# Mutating a minibinder against a Marinospirillum GAF domain

The target is a GAF domain-containing protein from Marinospirillum, possibly just one domain of it: MTTRGKKHLDEMMPQLGQICSQGFRRVAHYCRKQFQVPVAAIGMREGRHVRLYFSQDGQQRLLVDDALCGLPLVIPGEQIFIRDLELVPEEMQPHLALALGVRSYVGVPIFLRQQLVGSLNLADHQPRDFSSKEIARLKELAKWTGNLMELHL

The starting design is a 91-residue minibinder: MKKEEVEKLVEKQIKEIKKEFKRYLPELDESNQLIVRKKPFKKGGKIFYKLVVYLVNKFKFSEEQKERIKKFFSEVIEINKKYKKEYEKLN

Here is the predicted structure of the unmutated complex.
């Protein structure tokens, strides 16, 4: 993707996220059922913030640097997996993670036309493992989410 | 507060955290398992930074590893306190 194409996509992202919001919530709902987790959400980058879409109605806008769902946006790699947050001092834990009682987290990047635009996130109230098959399935859903967004370009 | 001086302090602080990581958790892969992030906060109309640390782990930590992780985080907290004083000197 060219530098000019990246600028154009960035300008479209806030509206695109809102247009796709119900699709995001449906993906999050599907993830809750398929992975048997209490929390699933799609995060869409908005500058130094990330907007979370949970399986229920409603949205939350968080600072990328104070959000687990921001980690896939700023850390190189295919996934971010934290098996148990309890070992992390409370003063270092993101505010929403504490409020929701999050103990474990996995997040993967969402790409739109090869640009990193968001994350697909699962969280649980207890430590847990995600198998290689589960991680691969989560990545497929993240790709599907990017394809959903592309339909509205 | 001068941006370059703050960045140099942040680099020193990260290096100290990484040194403690290697001391307590030498079997873990720093580049893939240690996340250090700046978390901004406001105080008196100024923006300051805390460093927050997470460990990436696909596999269970042993009980012995968990004890070393607790000690590592205790050192991170002390390093953060030390550097908070250094950032305050730049004001």
């Amino acid at each position: 993707m060219t530098t000019r194409g990246k600028k154009h996509l960035d300008e479209m992202m806030p509206q695109l996220g809102q247009i796709c919001s119900q699709g995001f919530r449906r993906v999050a709902h599907y993830c809750r059922k398929q992975f048997q987790v209490p929390v699933a959400a799609i995060g869409m980058r908005e500058g130094r913030h990330v907007r979370l879409y949970f399986s229920q109605d409603g949205q939350q806008r968080l600072l990328v640097d104070d959000a687990l769902c921001g980690l896939p946006l700023v850390i190189p790699g295919e996934q971010i997996f934290i098996r148990d947050l309890e070992l992390v001092p409370e003063e270092m834990q993101p505010h929403l993670a504490l409020a929701l009682g999050v103990r474990s987290y996995v997040g993967v990047p969402i790409f739109l036309r090869q640009q990193l635009v968001g994350s697909l996130n699962l969280a649980d109230h207890q430590p847990r493992d995600f198998s290689s098959k589960e991680i691969a399935r989560l990545k497929e859903l993240a790709k599907w989410t990017g394809n959903l967004m592309e339909l509205h370009l | 507060m001068k941006k370059e001086e703050v960045e140099k302090l942040v680099e020193k602080q990260i290096k100290e955290i990484k040194k403690e990581f290697k001391r307590y958790l030498p079997e873990l892969d720093e580049s893939n398992q240690l996340i250090v992030r700046k978390k901004p906060f406001k105080k008196g109309g100024k923006i300051f930074y805390k460093l927050v640390v997470y460990l990436v782990n696909k596999f269970k930590f042993s009980e012995e590893q968990k004890e070393r992780i607790k000690k590592f985080f205790s050192e991170v907290i002390e390093i953060n306190k030390k550097y908070k004083k250094e950032y305050e000197k730049l004001n």

All structures here are computer models, and all binding outcomes are predicted from them rather than measured.

The binder's first strand lies against the target's Asp65, Asp66, Leu71 and Ile75. Its second strand reaches a hydrophobic patch around Ile82, Val88 and Met92. The loop that follows runs along the target's Phe81 and Arg83, and the binder's second helix covers Leu87 through Met92.

Each candidate is built on the best design so far, called the parent. Mutations always refer to the binder.

## Y54S and K60R

The binder's Tyr54, on the second strand, packs against the target's Leu71, Ile82, Leu85, Val88 and Pro94 and hydrogen-bonds to the Met92 backbone. Lys60, in the loop, sits against the like-charged Arg83. Are Y54S and K60R likely to hurt the interaction?

Yes, badly: predicted binding is far weaker, and the parent stays. The model finds no reliable placement for the binder. Serine is probably too small to fill the tyrosine's hydrophobic site, though K60R may contribute.

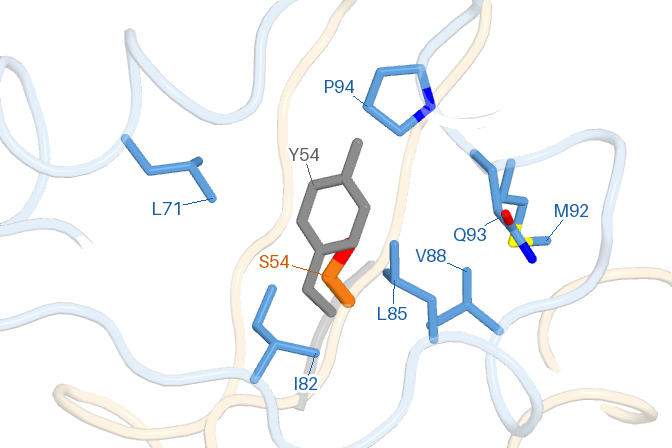
Y54S beside the target's Leu71, Ile82, Val88 and Met92, with the old side chain gray, the new one orange and target residues blue. These views use one predicted model apiece and draw its polar contacts as dashes; only those that persist from model to model count as bonds in the text.

## K70M and N80K

On the binder's second helix, Lys70 has no consistent target contact and Asn80 only grazes the target's Met92. Do K70M and N80K improve on the parent?

No, they are a large predicted step backward and are dropped. The docking becomes uncertain, which the sparse original contacts do not explain.

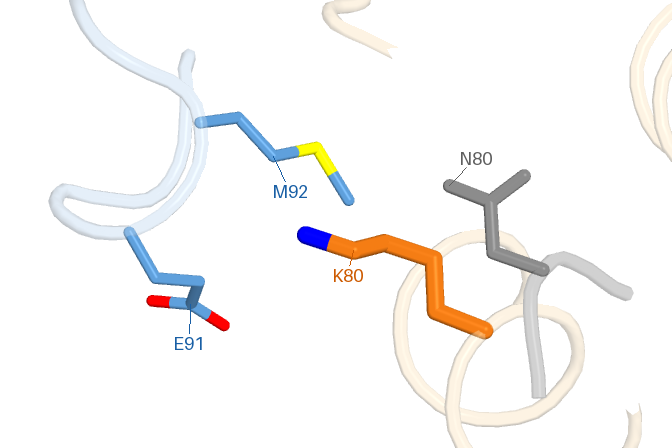
N80K near the target's Glu91 and Met92.

## R37Y and F61L

The binder's Arg37, on the first strand, forms a salt bridge with the target's Asp65 and leans on Leu71 and Val74. Phe61, in the loop, rests on Leu87. What's the verdict on R37Y with F61L?

It is unfavorable, with weaker predicted binding, so the parent stands. Tyr37 hydrogen-bonds to Asp65 and keeps Val74 but loses Leu71, while Leu61 hardly reaches Leu87. Thinner hydrophobic packing at either site could be responsible.

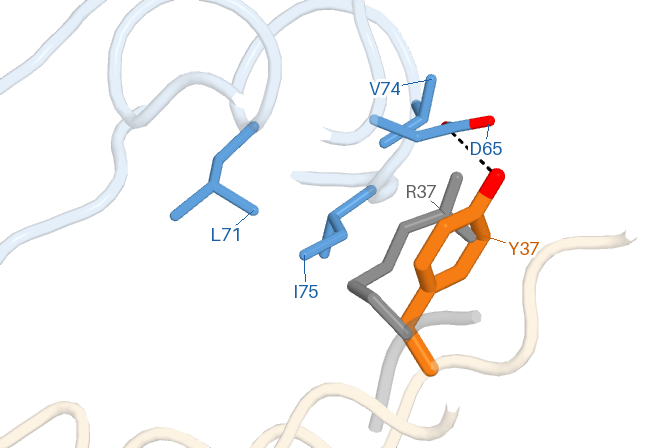
R37Y among the target's Asp65, Leu71, Val74 and Ile75.

## R37Y and N57M

Here the same replacement of Arg37, the partner of the target's Asp65, comes with N57M. The binder's Asn57, in the loop, makes a backbone-to-backbone hydrogen bond with the target's Phe81. Is binding tighter or looser?

It is predicted to be much looser, with no trustworthy docking, and the candidate is discarded. R37Y did less harm alongside F61L, so suspicion falls on methionine, which may be too bulky or greasy for this loop position.

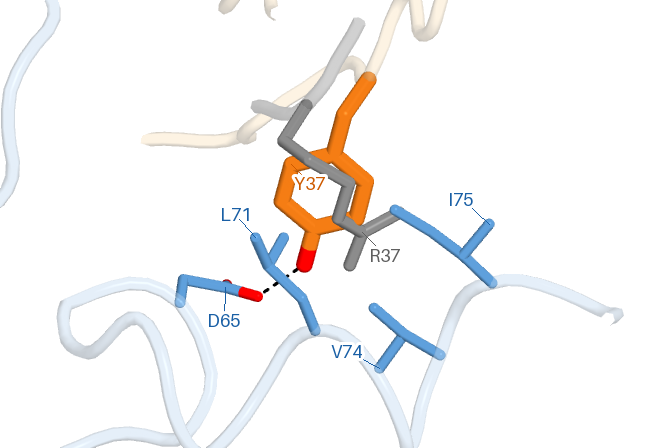
R37Y with the target's Asp65, Leu71, Val74 and Ile75.

## Y54Q and F73Q

The binder's Tyr54 fills the hydrophobic patch, and Phe73, on the second helix, covers the target's Leu87, Val88, Pro89 and Met92. Should Y54Q and F73Q go into affinity maturation?

No, they are predicted to undermine binding severely, and the parent is kept. The complex has no dependable arrangement. Flexible, polar glutamines are probably poor substitutes for flat rings on this nonpolar surface.

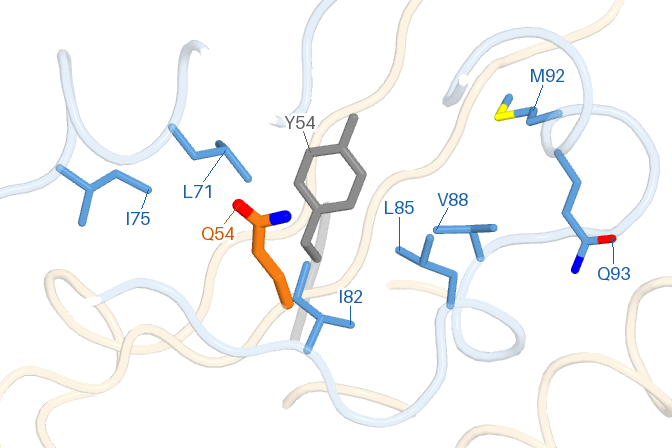
Y54Q facing the target's Leu71, Ile82, Val88 and Met92.

## I35M and L51E

The binder's Ile35, on the first strand, touches the target's Ile75 and Ile80. Leu51, on the second, has no regular target contact. Would the binder do better or worse with I35M and L51E?

Far worse, by prediction, so neither is kept. Met35 retains both contacts and Glu51 just brushes Met92, which explains little. One possibility is that a charge in place of leucine unsettles the binder's own fold.

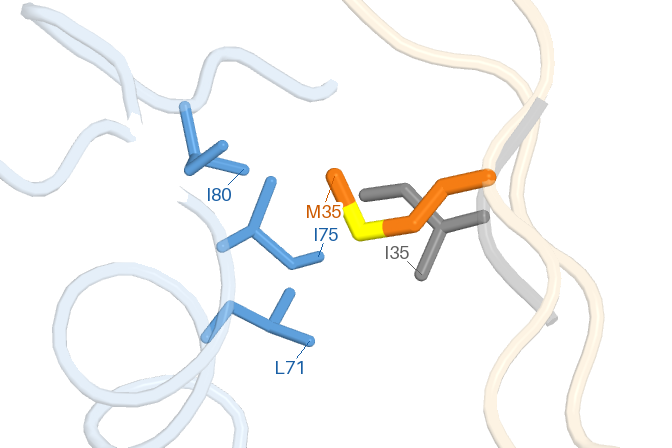
I35M beside the target's Leu71, Ile75 and Ile80.

## R37M and F73Y

The binder's Arg37 pairs with the target's Asp65, and Phe73 lies over Leu87, Val88, Pro89 and Met92. Are R37M and F73Y likely to hurt?

No, they are predicted to help, and this becomes the parent. Met37 packs against Asp65 and Leu71, so the salt bridge appears dispensable. Tyr73 keeps the ring's contacts, and the binder's Lys50 gains a hydrogen bond to the target's Glu91 backbone. Methionine may suit the partly hydrophobic site, but the credit cannot be divided.

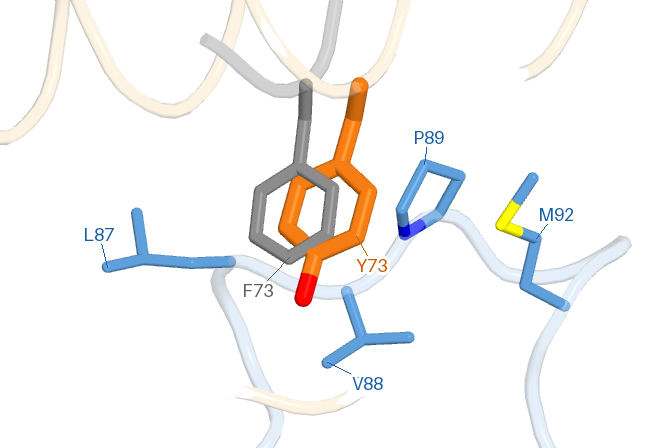
F73Y over the target's Leu87, Val88, Pro89 and Met92.

## F41Y and V52N

The binder's Phe41, on the first strand, makes no lasting target contact, while Val52, on the second, touches the target's Met92. Are F41Y and V52N an improvement?

Yes, predicted binding improves, and both carry forward. Tyr41 stays off the interface and Asn52 still touches Met92. The binder's Lys60 moves away from the positive charge of the target's Arg83, which might help, but the contacts offer no clear explanation.

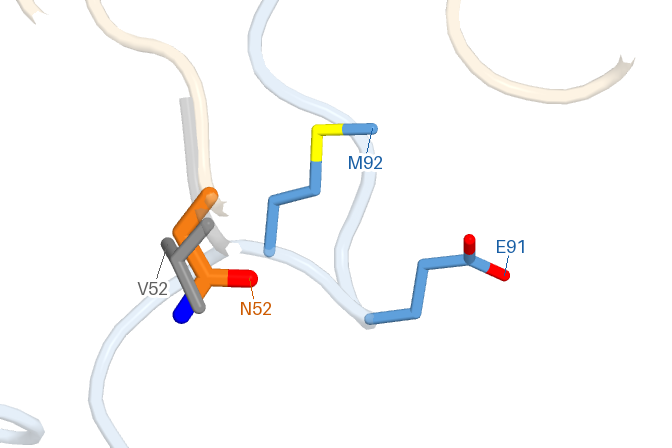
V52N next to the target's Glu91 and Met92.

## K42R and F59G

The binder's Lys42, on the first strand, has no steady partner on the target, and Phe59, in the loop, only skims Arg83. What's the verdict on K42R with F59G?

It is favorable, with stronger predicted binding, making this the new parent. Neither new residue holds a target contact, but the binder's Asn57 now packs on the target's Phe81. Shedding a bulky, little-used ring may let the loop settle, though K42R could also matter.

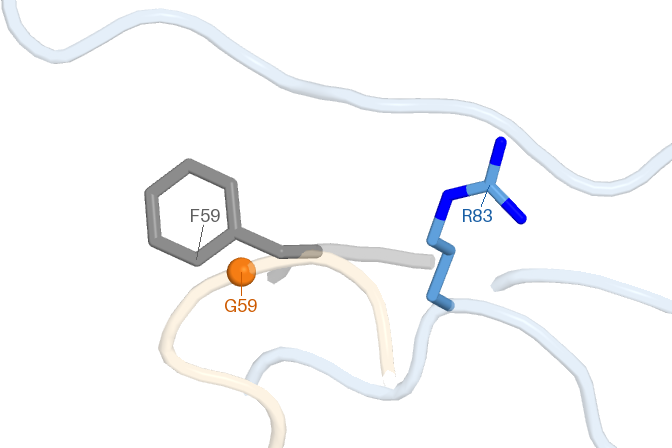
F59G near the target's Arg83.

## Y54L and N57V

The binder's Tyr54 still spans the hydrophobic patch and bonds to the target's Met92 backbone. Asn57 now lies along Phe81, Ile82 and Arg83, hydrogen-bonding to their stretch of backbone. Tighter or looser after Y54L and N57V?

Looser, the model predicts, so the parent stays. Leu54 keeps only Val88 and Pro94, and Val57 keeps only a backbone bond, to Arg83. Hydrophobicity alone seems insufficient at position 54, since leucine lacks tyrosine's reach and hydroxyl, although the loop's losses may count too.

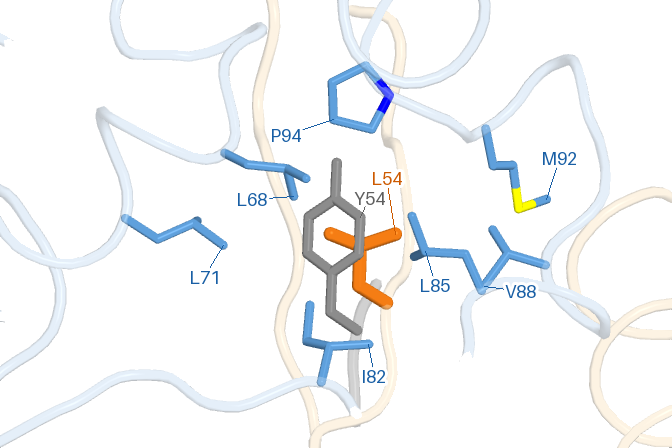
Y54L amid the target's Leu71, Ile82, Val88, Met92 and Pro94.

## I35V and G59S

The binder's Ile35 now touches the target's Leu71, Ile75 and Ile80, while Gly59 has no regular contact. Should I35V and G59S go into affinity maturation?

They are optional, as predicted binding is about the same, and the parent is retained. Val35 touches only Ile75. Ser59 hydrogen-bonds to Asp129 and, through backbone, to Arg83, while the binder's Asn57 loses contacts with Arg83. Gains and losses may cancel.

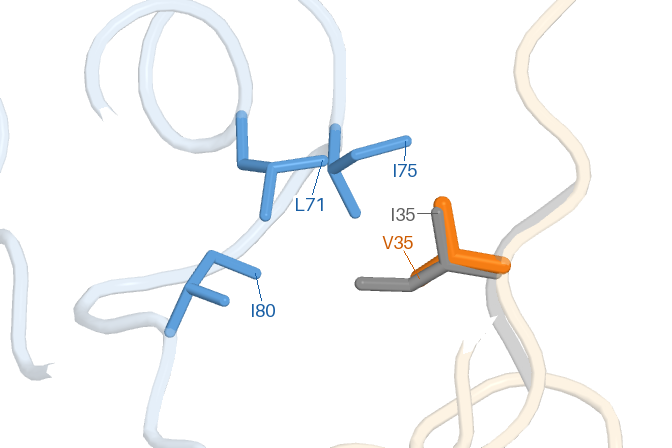
I35V beside the target's Leu71, Ile75 and Ile80.

## N52D and N57S

The binder's Asn52 touches the target's Met92, and Asn57 follows Phe81 through Arg83. Would N52D and N57S strengthen or weaken the predicted hold on the target?

Neither, by prediction, and the parent is unchanged. Asp52 still touches Met92, and Ser57 preserves the hydrogen bonds to the Phe81 and Arg83 backbone. Small polar residues seem adequate at both positions.

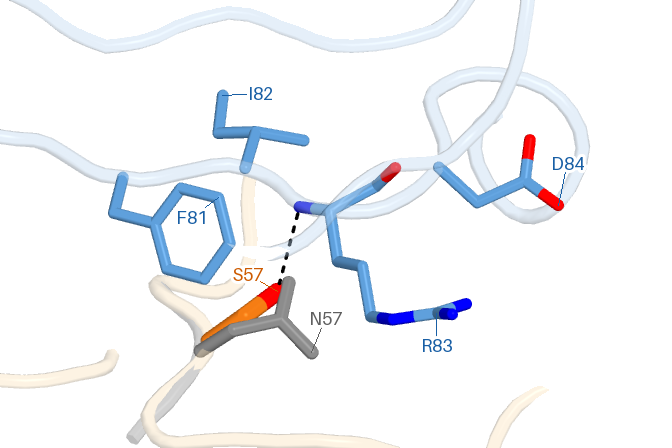
N57S along the target's Phe81, Ile82, Arg83 and Asp84.

## K39E and N52F

The binder's Lys39, on the first strand, lies against the target's Asp65 and forms a salt bridge with Asp66. Asn52 sits by Met92. Are K39E and N52F likely to hurt?

Yes, predicted binding falls sharply, and both are dropped. Glu39 loses the salt bridge and lies by Leu63 and Asp65, while Phe52 leaves Met92 for the two aspartates. The binder's Tyr54 also loses the target's Val88. Charge repulsion and crowding are both plausible causes.

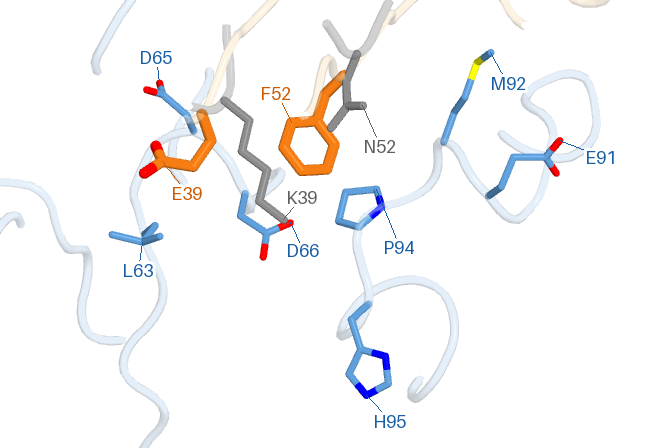
K39E and N52F with the target's Leu63, Asp65, Asp66 and Met92.

## I35A and K66L

The binder's Ile35 contacts the target's Leu71, Ile75 and Ile80, and Lys66, on the second helix, rests on Leu87. Do I35A and K66L improve on the parent?

Yes, the prediction improves, and this becomes the parent. Ala35 touches only Ile75, while the binder's Val56 picks up the target's Ile80 and Ile82. Leu66 gives Leu87 a fully nonpolar partner. Similar repacking accompanied I35V with no net gain, so the leucine may be the source, but it is never tested alone.

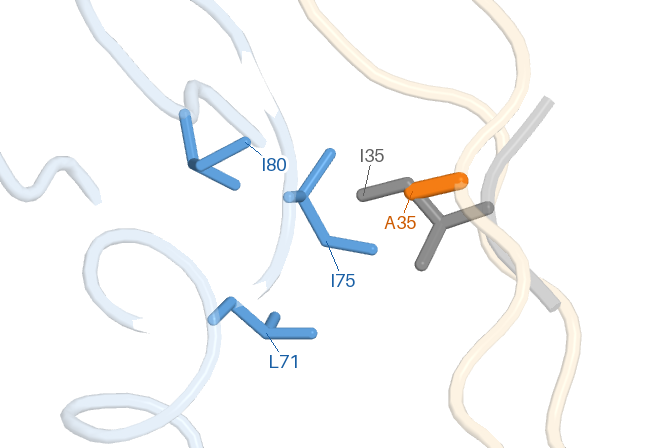
I35A beside the target's Leu71, Ile75 and Ile80.

## K43E and E64D

Neither the binder's Lys43, on the first strand, nor Glu64, on the second helix, has a stable target contact. What's the verdict on K43E with E64D?

It is strongly unfavorable, with much weaker predicted binding, so the parent stands. Both residues remain off the interface, yet the binder's Met37, Lys39 and Asn57 lose contacts. The cause is unclear, though added negative charge or aspartate's poorer fit in helices could act indirectly.

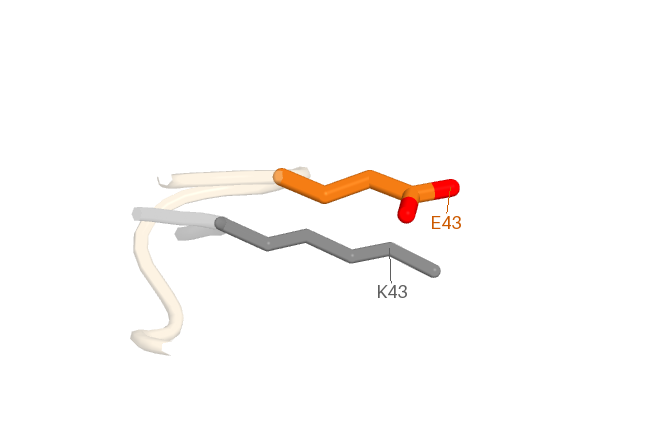
K43E, with no target residue close enough to be drawn.

## The final design

The best design is the I35A and K66L candidate, which also inherits R37M, F73Y, F41Y, V52N, K42R and F59G. It is predicted to bind far better than the start, with a confidently modeled interface.

Its sequence is: MKKEEVEKLVEKQIKEIKKEFKRYLPELDESNQLAVMKKPYRKGGKIFYKLNVYLVNKGKFSEEQLERIKKFYSEVIEINKKYKKEYEKLN

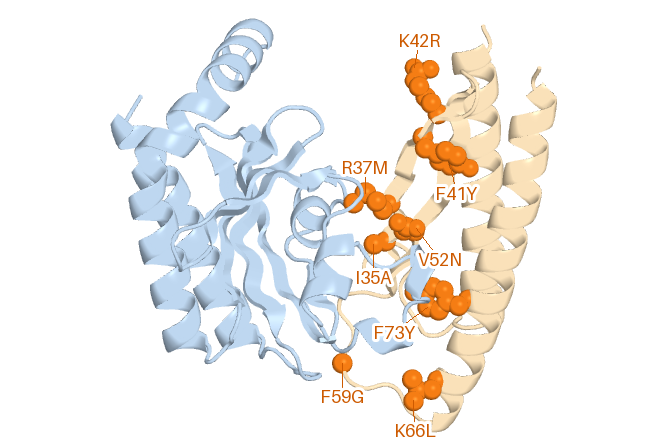
The final complex, with the target pale blue, the binder pale orange and side chains that differ from the start as orange spheres.

## What this target wants

The predictions favor aromatic rings on the hydrophobic patch. The binder's Tyr54 reaches the target's Leu71, Ile82, Val88 and Pro94 while bonding to the Met92 backbone, and every candidate replacing it fares worse. Phenylalanine or tyrosine suits binder position 73, over Val88, Pro89 and Met92. Around these, the binder's Phe61 and Leu66 cover the target's Leu87, and Val76 and Ile77 meet Met92 and Pro89.

On the binder's first strand, the models favor a positive Lys39 by the target's Asp66 and accept methionine at 37 and a small residue at 35. Binder positions 52 and 57 do well with compact polar side chains, with 57 holding the target's backbone at Phe81, and 59 needs no bulk.

The predictions argue against glutamine in place of the rings, bulky residues at 52 or 57, and negative charge facing the target's aspartates. Even positions off the interface deserve caution. Because the mutations come in pairs, each single-position preference remains an inference.